The surface this binder covers is a mostly helical patch on an HdeA/HdeB family protein from Acetobacter orientalis, where aromatic and aliphatic side chains lie among acidic ones. The binder is a helical miniprotein of 84 residues. All structures and changes in binding described here are predictions, not measurements.

Target sequence: MSFFRKLLVFSLLVAPLTTAHASEIIGQGTTRCEKFLKLTELNDQVEDTFMNWAEGYVSGLAFDRSAHGVEVDASIFLFHYSYDKEKIRQFCQRSPQSSYKDAVHHTLLELLQDQGADIGKDEQFKLH

Starting binder sequence: MGIVEELYAELVEDLKDFPELLEELKERVKDVESEEELEEAMKQFMLNAGRRAAKNGDEEAKDVLNKAYKKFKKEIREYKKENA

Folding the sequences together gives this model.
Amino acid sequence: MSFFRKLLVFSLLVAPLTTAHASEIIGQGTTRCEKFLKLTELNDQVEDTFMNWAEGYVSGLAFDRSAHGVEVDASIFLFHYSYDKEKIRQFCQRSPQSSYKDAVHHTLLELLQDQGADIGKDEQFKLH
Amino acid sequence: MGIVEELYAELVEDLKDFPELLEELKERVKDVESEEELEEAMKQFMLNAGRRAAKNGDEEAKDVLNKAYKKFKKEIREYKKENA
């Protein structure tokens, strides 16, 4: 009895975690760029909360890439705060149907490319 | 003296012209009880202060902190490889 119960519990715990890690973004990153621009137009504090989300996303991405042998210096995003803010807004102005996460990811790629990082071979790092 | 304590002394010297940052660093590390805690406190200090300097347009402080952080990461990474 207990042997079969342990096997069933183990199987259930593994499957959901694997799926969730591969495919889901939650929080402020799911906000459409059009709405992001509206929410932040007259409220710098709201925009700073989006930047907090962006920093968490970049940190998580760097952690994930490191686990796959690709070094990403997430600190580049922190040390370019004002530049990142402006570039994210510019992306959203060009692509109002995109998500805030897409704007952050694109901005990070631009920063890394400007620093000479080799990011062109990592399929998971590519923008779509 | 271990590698982290050496890097701490170097960071203190790097910040000699930034007394408010130096005081903030000393406050962050005052209660650390291990080399591992010192390493983490230094990391968080440089990232938080660097982010703040960048946000505020303080380019001189930002550049000092960015340079110090890159050196810190490199030295810690190399030490751990050699002693793994």
């Amino acid at each position: 009895m207990s042997f079969f119960r342990k096997l069933l519990v183990f199987s259930l715990l593994v499957a959901p975690l694997t799926t969730a890690h591969a495919s889901e973004i939650i929080g402020q990153g799911t906000t459409r760029c059009e709405k992001f621009l509206k929410l932040t137009e007259l409220n710098d504090q709201v925009e700073d909360t989006f930047m907090n989300w962006a920093e968490g996303y970049v940190s998580g991405l760097a952690f994930d890439r490191s686990a796959h042998g690709v070094e990403v210096d997430a600190s580049i995003f922190l040390f370019h705060y004002s530049y990142d803010k402006e570039k994210i807004r510019q992306f959203c102005q060009r692509s109002p149907q995109s998500s805030y996460k897409d704007a952050v990811h694109h901005t990070l790629l631009e920063l890394l490319q400007d620093q000479g990082a080799d990011i062109g071979k990592d399929e998971q790092f590519k923008l779509h | 003296m271990g590698i982290v304590e050496e890097l701490y002394a170097e960071l203190v010297e790097d910040l000699k012209d930034f007394p408010e940052l130096l005081e903030e660093l000393k406050e962050r590390v005052k209660d650390v009880e291990s080399e591992e805690e010192l390493e983490e406190a230094m990391k968080q200090f440089m990232l938080n202060a660097g982010r703040r300097a960048a946000k505020n347009g303080d380019e001189e402080a930002k550049d000092v902190l960015n340079k110090a952080y890159k050196k810190f990461k490199k030295e810690i990474r190399e030490y751990k490889k050699e002693n793994a």

The binder's third and fourth helices meet the target's Leu78, Phe79 and Tyr81, its acidic Asp48, Glu55 and Asp73, and its polar Asn52 and Ser75. Each design makes substitutions in the template, meaning the best binder so far, and is compared with it. The starting sequence is the first template.

What does R51Y+K70N+K73V do to predicted binding?

Result: Computed binding goes down sharply. In the template, Arg51 on helix 3 forms a salt bridge with target Glu55, while on helix 4 Lys73 pairs with target Asp73 and Lys70 grazes target Gln115. Removing positive charge opposite an acidic surface is a plausible cause, but the design has no reliable bound model.

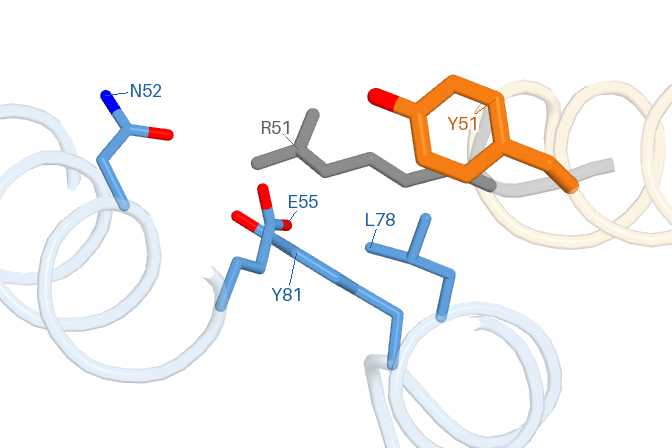
R51Y is shown with the old side chain in gray, the new one in orange, and target Asn52, Glu55, Leu78 and Tyr81 in blue. Dashes in these pictures mark polar contacts in a single prediction; the text counts only contacts that most of the models share.

How does L65I+Y69M+K73Y compare with the template?

Result: It is a much poorer predicted binder, with no dependable placement. The template's Tyr69 rests against target Ser75 and Phe79, and its Leu65 just reaches that ring. Losing the Tyr69 ring or the binder's Lys73 salt bridge could each contribute.

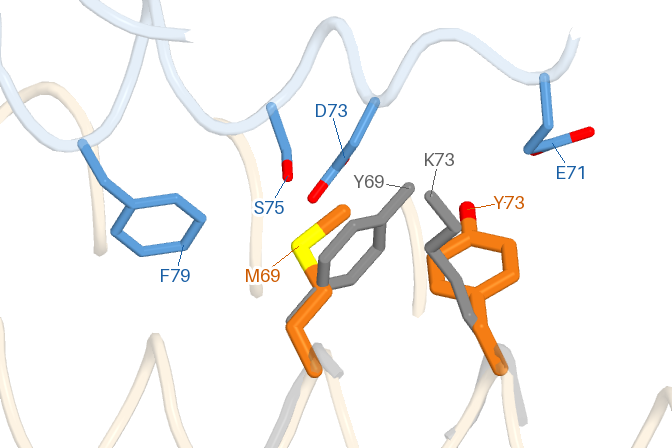
K73Y and Y69M are overlaid on the template's pose near target Glu71, Asp73, Ser75 and Phe79.

What happens with R51Y alone?

Result: Predicted affinity decreases. Besides pairing with target Glu55, binder Arg51 hydrogen-bonds to target Asn52 and lies against Leu78. Tyrosine offers bulk and a hydroxyl but no charge, and its position is uncertain. The loss is smaller than with K70N and K73V included, suggesting that at least one of those lysines also matters.

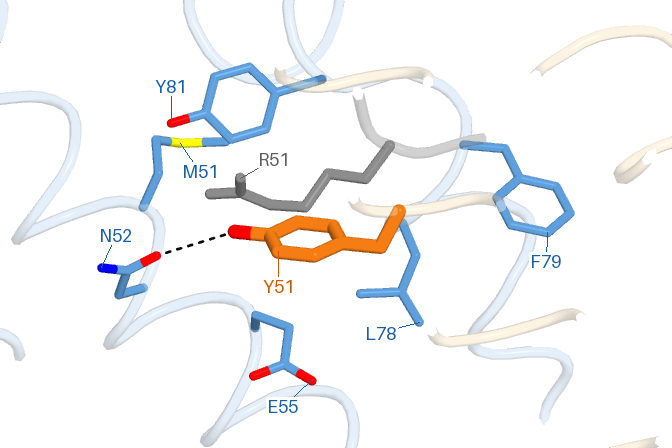
R51Y appears among target Met51, Asn52, Glu55, Leu78, Phe79 and Tyr81.

What is the effect of L47Q?

Result: The substitution is predicted to be neutral. Leu47 on binder helix 3 contacts target Ser75 and Leu78. Glutamine keeps the Leu78 contact, and binder Lys73 gains a hydrogen bond to Ser75, perhaps compensating for the lost packing. The substitution is not carried forward.

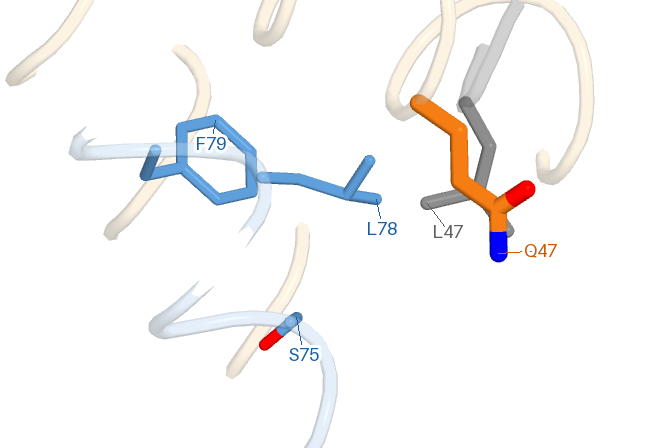
L47Q is shown beside target Ser75, Leu78 and Phe79.

How does G50N fare?

Result: It brings a large predicted loss. Gly50 on binder helix 3 only brushes target Phe79. No trustworthy complex emerges with asparagine, but a reasonable inference is that glycine leaves room for the target's ring that a side chain would occupy.

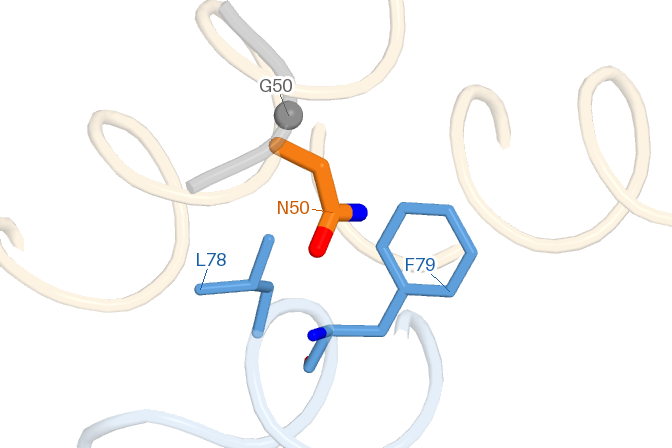
G50N is shown next to target Leu78 and Phe79.

What follows from R51E+N66L+K73A?

Result: Predicted affinity decreases greatly, and the binding mode is unresolved. Glutamate would put a negative charge opposite target Glu55, and alanine cannot pair with target Asp73. Binder Asn66, which lies against target Phe79 from helix 4, changes too, so the effects are entangled.

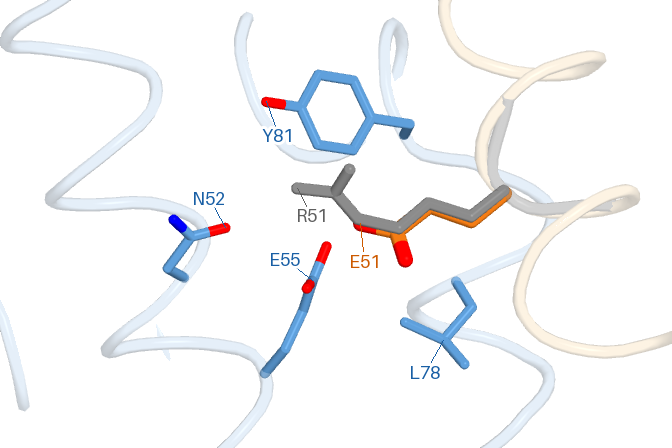
R51E is superimposed on the template's pose by target Asn52, Glu55, Leu78 and Tyr81.

And N66L by itself?

Result: Computed binding is essentially unchanged. Leucine sits against target Phe79 as asparagine does, which points to the charge substitutions as the likelier trouble in the previous design. The template keeps Asn66.

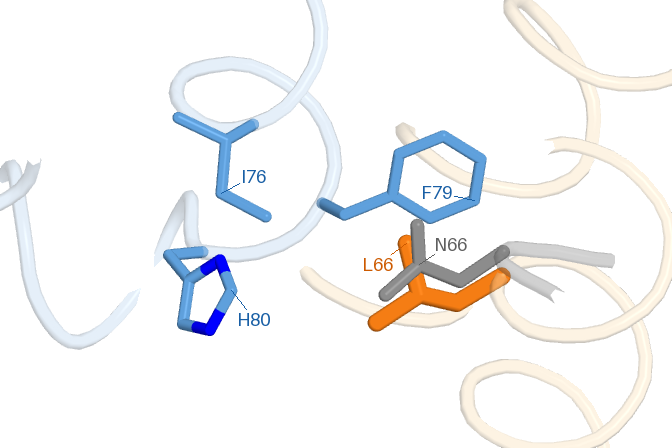
N66L appears with target Ile76, Phe79 and His80.

Does M46W change predicted binding?

Result: It is predicted to be strongly deleterious. Met46 on binder helix 3 has only a glancing contact with target Phe79, too little to explain the loss. Tryptophan may be too bulky here, though there is no reliable complex to check.

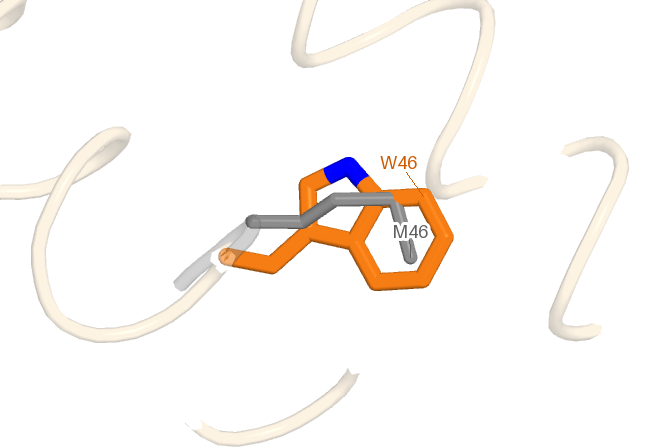
M46W is overlaid on the template's pose, with no target residue near enough to draw.

What does K55F do?

Result: Computed binding goes down steeply. Lys55 on binder helix 3 forms a salt bridge with target Asp48 and lies along Tyr81. Phenylalanine could in principle meet that ring, but it cannot supply the charge, which may be why the design finds no convincing placement.

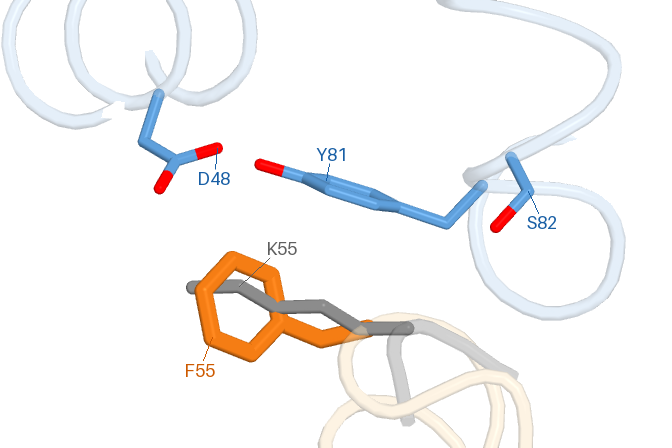
K55F is shown with target Asp48, Tyr81 and Ser82.

How does the template respond to A54Q?

Result: The design is a far poorer predicted binder. Ala54 on binder helix 3 sets its methyl group against target Phe79. Glutamine is longer and polar, and probably crowds a close fit, although its own contacts cannot be assigned.

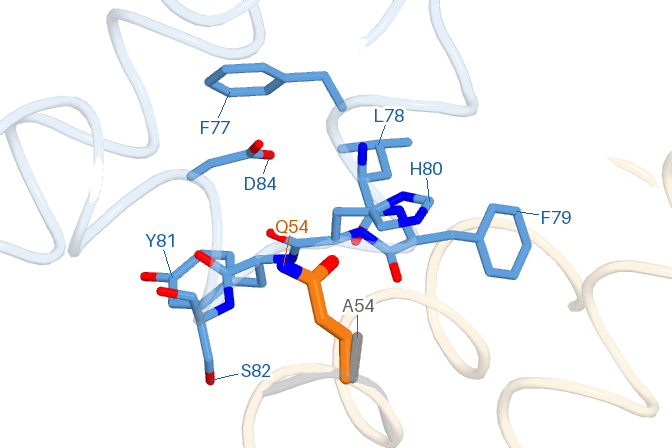
A54Q is laid onto the template's pose near target Leu78, Phe79, His80, Tyr81 and Ser82.

What is the outcome of R51Q+K55N+L65F?

Result: A large predicted loss follows, with no settled binding mode. The amides can hydrogen-bond but cannot replace the salt bridges to target Glu55 and Asp48, so polarity alone may be insufficient. The added bulk at binder position 65, near target Phe79, could also contribute.

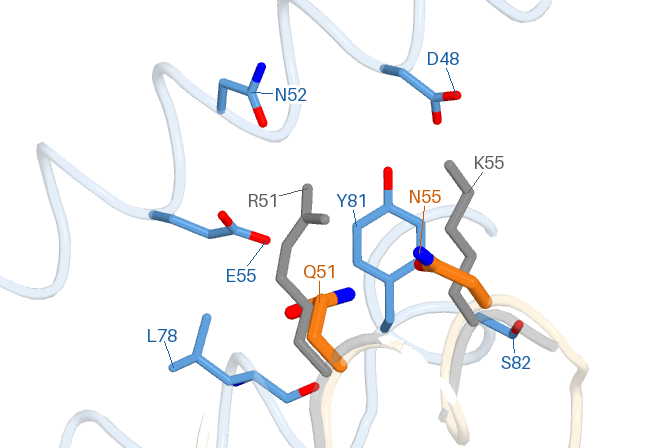
R51Q and K55N are overlaid on the template's pose facing target Asp48, Asn52, Glu55 and Tyr81.

Where does L47Y+R51F+N66R stand?

Result: It is a poorer predicted binder. Rings replace binder Leu47 and Arg51, which both lean on target Leu78, and arginine replaces Asn66 beside target Phe79. The new contacts are uncertain, but the loss is consistent with a need for arginine at binder position 51.

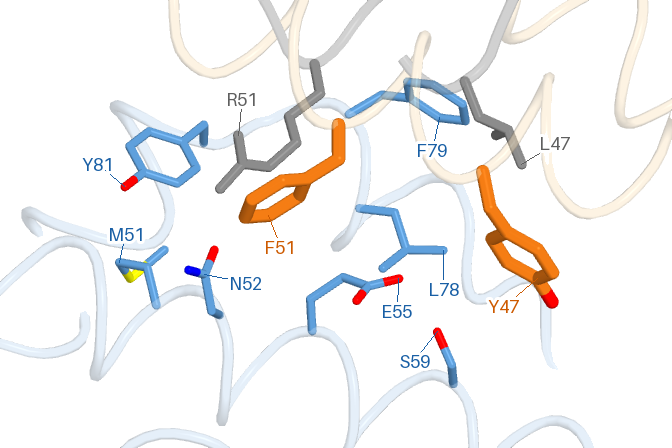
R51F and L47Y appear near target Asn52, Glu55, Ser59 and Leu78.

What does A54V+K55R+K62F yield?

Result: Predicted affinity decreases markedly, and no reliable complex is obtained. Arginine retains the charge that pairs with target Asp48, but valine and phenylalanine add bulk where binder Ala54 and Lys62, the latter on helix 4, meet target Phe79. Crowding is plausible, though no substitution is isolated.

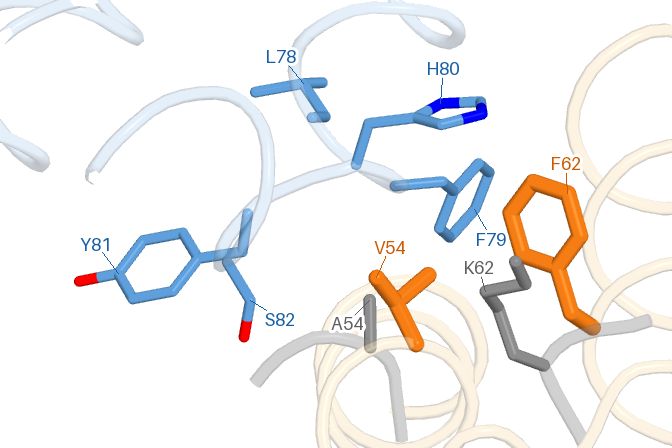
A54V and K62F are shown around target Leu78, Phe79, His80 and Tyr81.

How does R51A+K55E+K70A perform?

Result: The combination is predicted to be highly deleterious. It strips away the binder side chain serving target Asn52, Glu55 and Leu78, reverses the charge facing target Asp48, and removes another lysine. Electrostatic mismatch is a likely reason, though the bound arrangement is undetermined.

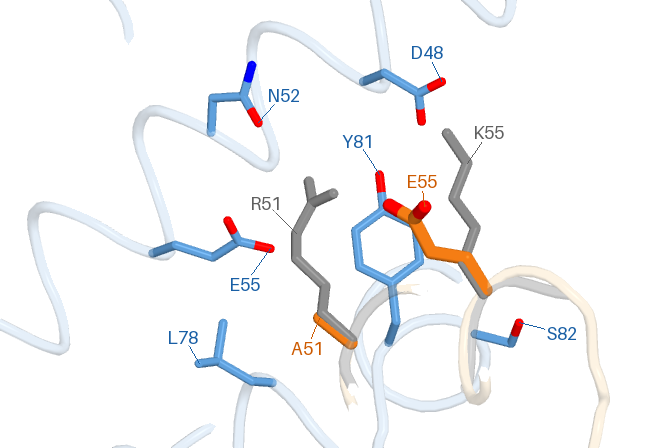
R51A and K55E are superimposed on the template's pose beside target Asp48, Asn52, Glu55 and Tyr81.

What about M46V+R51Y+K62V?

Result: Computed binding goes down, and the placement is doubtful. The valines shorten binder side chains that reach target Phe79, while tyrosine again removes the charge opposite target Glu55. R51Y alone gives a broadly similar loss, so little can be concluded about the valines.

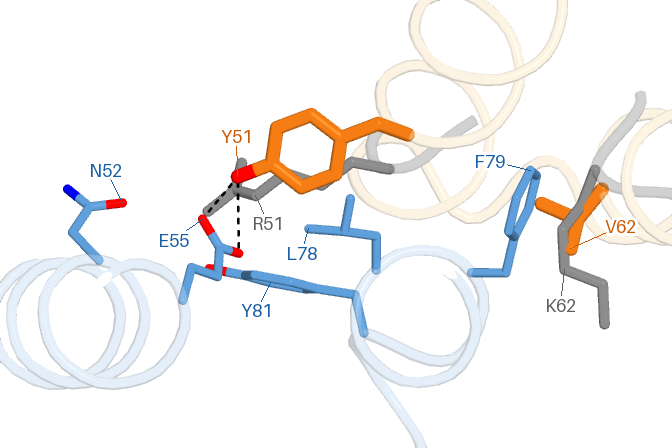
R51Y and K62V appear with target Asn52, Glu55, Leu78 and Phe79.

What is the effect of K62R?

Result: Predicted affinity increases. Like lysine, binder Arg62 lies against target Phe79, but it also hydrogen-bonds to that residue's backbone, probably thanks to the reach and extra donors of its guanidinium group. Elsewhere, binder Arg51 gains a salt bridge with target Asp48. This design becomes the template.

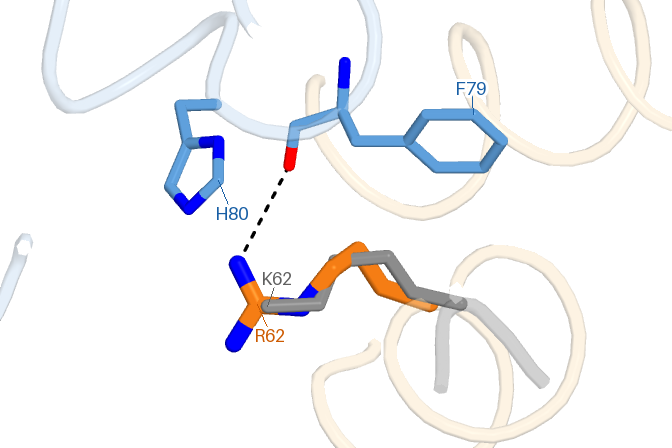
K62R is shown beside target Phe79 and His80.

How does K70L fare on this template?

Result: There is a large predicted loss. Binder Lys70 grazes target Asp73 and Gln115, whereas leucine grazes Asp73 and Ser75, and the bridge from binder Arg51 to target Asp48 disappears. Reduced positive charge may matter, but the faint local contacts hardly explain so large an effect.

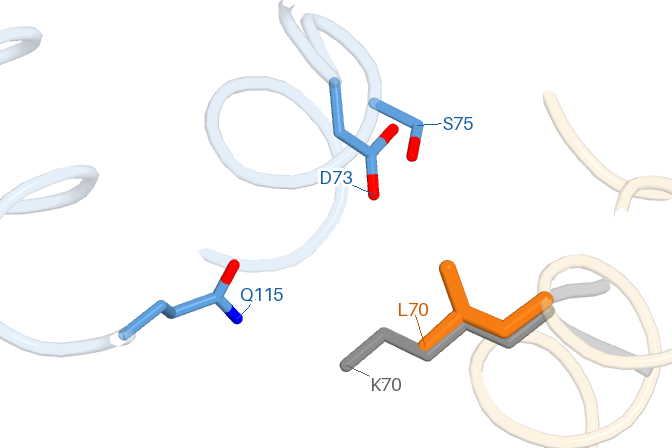
K70L appears near target Asp73, Ser75 and Gln115.

What happens with E5K+N66Y+K70L?

Result: Computed binding goes up sharply. Whereas binder Asn66 meets only target Phe79, Tyr66 nestles against Ile76, Phe79 and His80 and hydrogen-bonds to Asp73. Binder position 5, on helix 1, has no lasting target contact before or after, and Leu70 again only skims target Asp73 and Ser75.

Tyrosine is the likeliest source of the gain, since its ring and hydroxyl suit this mixed surface and K70L alone is unfavorable. It is not tested alone, however, and E5K could help by making the binder more positive. All three substitutions enter the template.

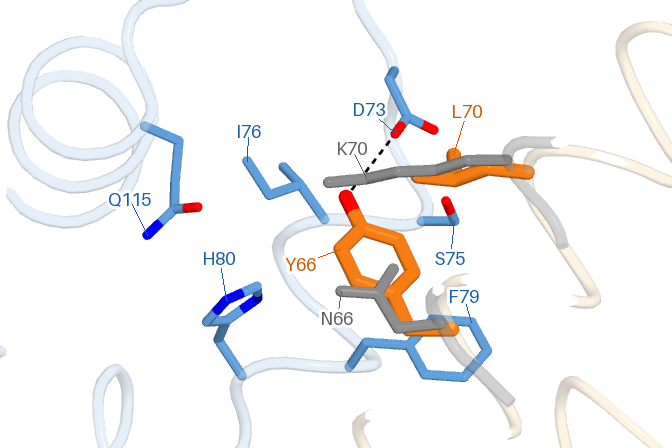
N66Y and K70L are shown with target Asp73, Ser75, Ile76, Phe79 and His80.

What does V32A+R62Q+Y66L do?

Result: It gives a much poorer predicted binder with no dependable placement, and is not adopted. Binder Val32 lies in a loop without persistent target contact. The loss more probably comes from replacing Arg62 and Tyr66, which both contact target Phe79 and supply hydrogen bonds, though their shares cannot be separated.

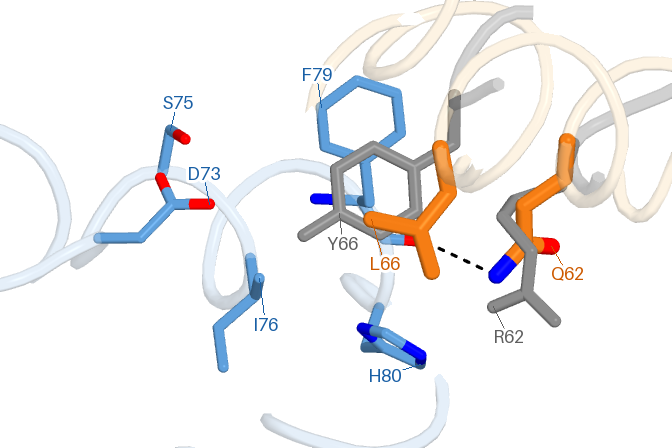
Y66L and R62Q appear beside target Asp73, Ile76, Phe79 and His80.

The best design overall carries E5K+K62R+N66Y+K70L. It is a far better predicted binder than the starting sequence, and its interface is modelled with confidence.

Final binder sequence: MGIVKELYAELVEDLKDFPELLEELKERVKDVESEEELEEAMKQFMLNAGRRAAKNGDEEARDVLYKAYLKFKKEIREYKKENA

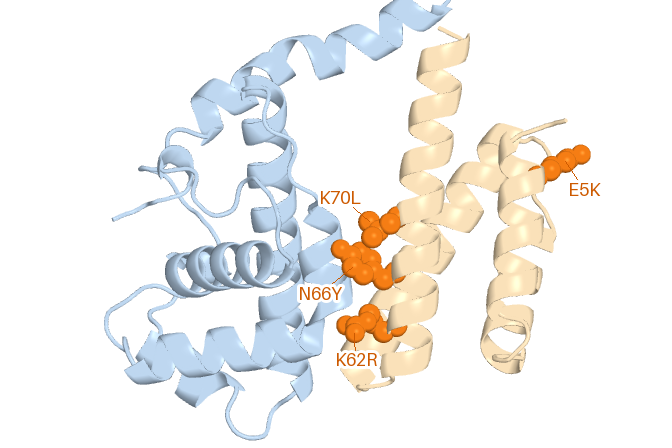
The final complex shows the target in pale blue and the binder in pale orange, with the side chains of E5K+K62R+N66Y+K70L as orange spheres.

The predictions favor a binder that surrounds target Phe79 and offers positive charge to the nearby acids. On helix 3, that means Arg51, which bridges to target Asp48 and Glu55 and hydrogen-bonds to Asn52, and Lys55, which pairs with target Asp48 and lies along Tyr81. Small residues are favored beside them: Gly50, and Ala54 against target Phe79 and Tyr81. In the final model, backbone hydrogen bonds also link binder Ala54 and Lys55 to target Ser82.

On helix 4, the predictions favor side chains that both pack and hydrogen-bond: arginine at 62 for target Phe79 and its backbone, and probably tyrosine at 66 for target Ile76, Phe79, His80 and Asp73. Binder Tyr69, against target Ser75 and Phe79, and Lys73, paired with target Asp73, appear worth keeping, although neither is changed alone. Binder position 47 tolerates glutamine.

The predictions disfavor removing or reversing the charges at binder positions 51 and 55, enlarging positions 50 and 54, and placing tryptophan at 46. Leucine at 70 is predicted to be deleterious by itself, so its presence in the best design is no reason to copy it.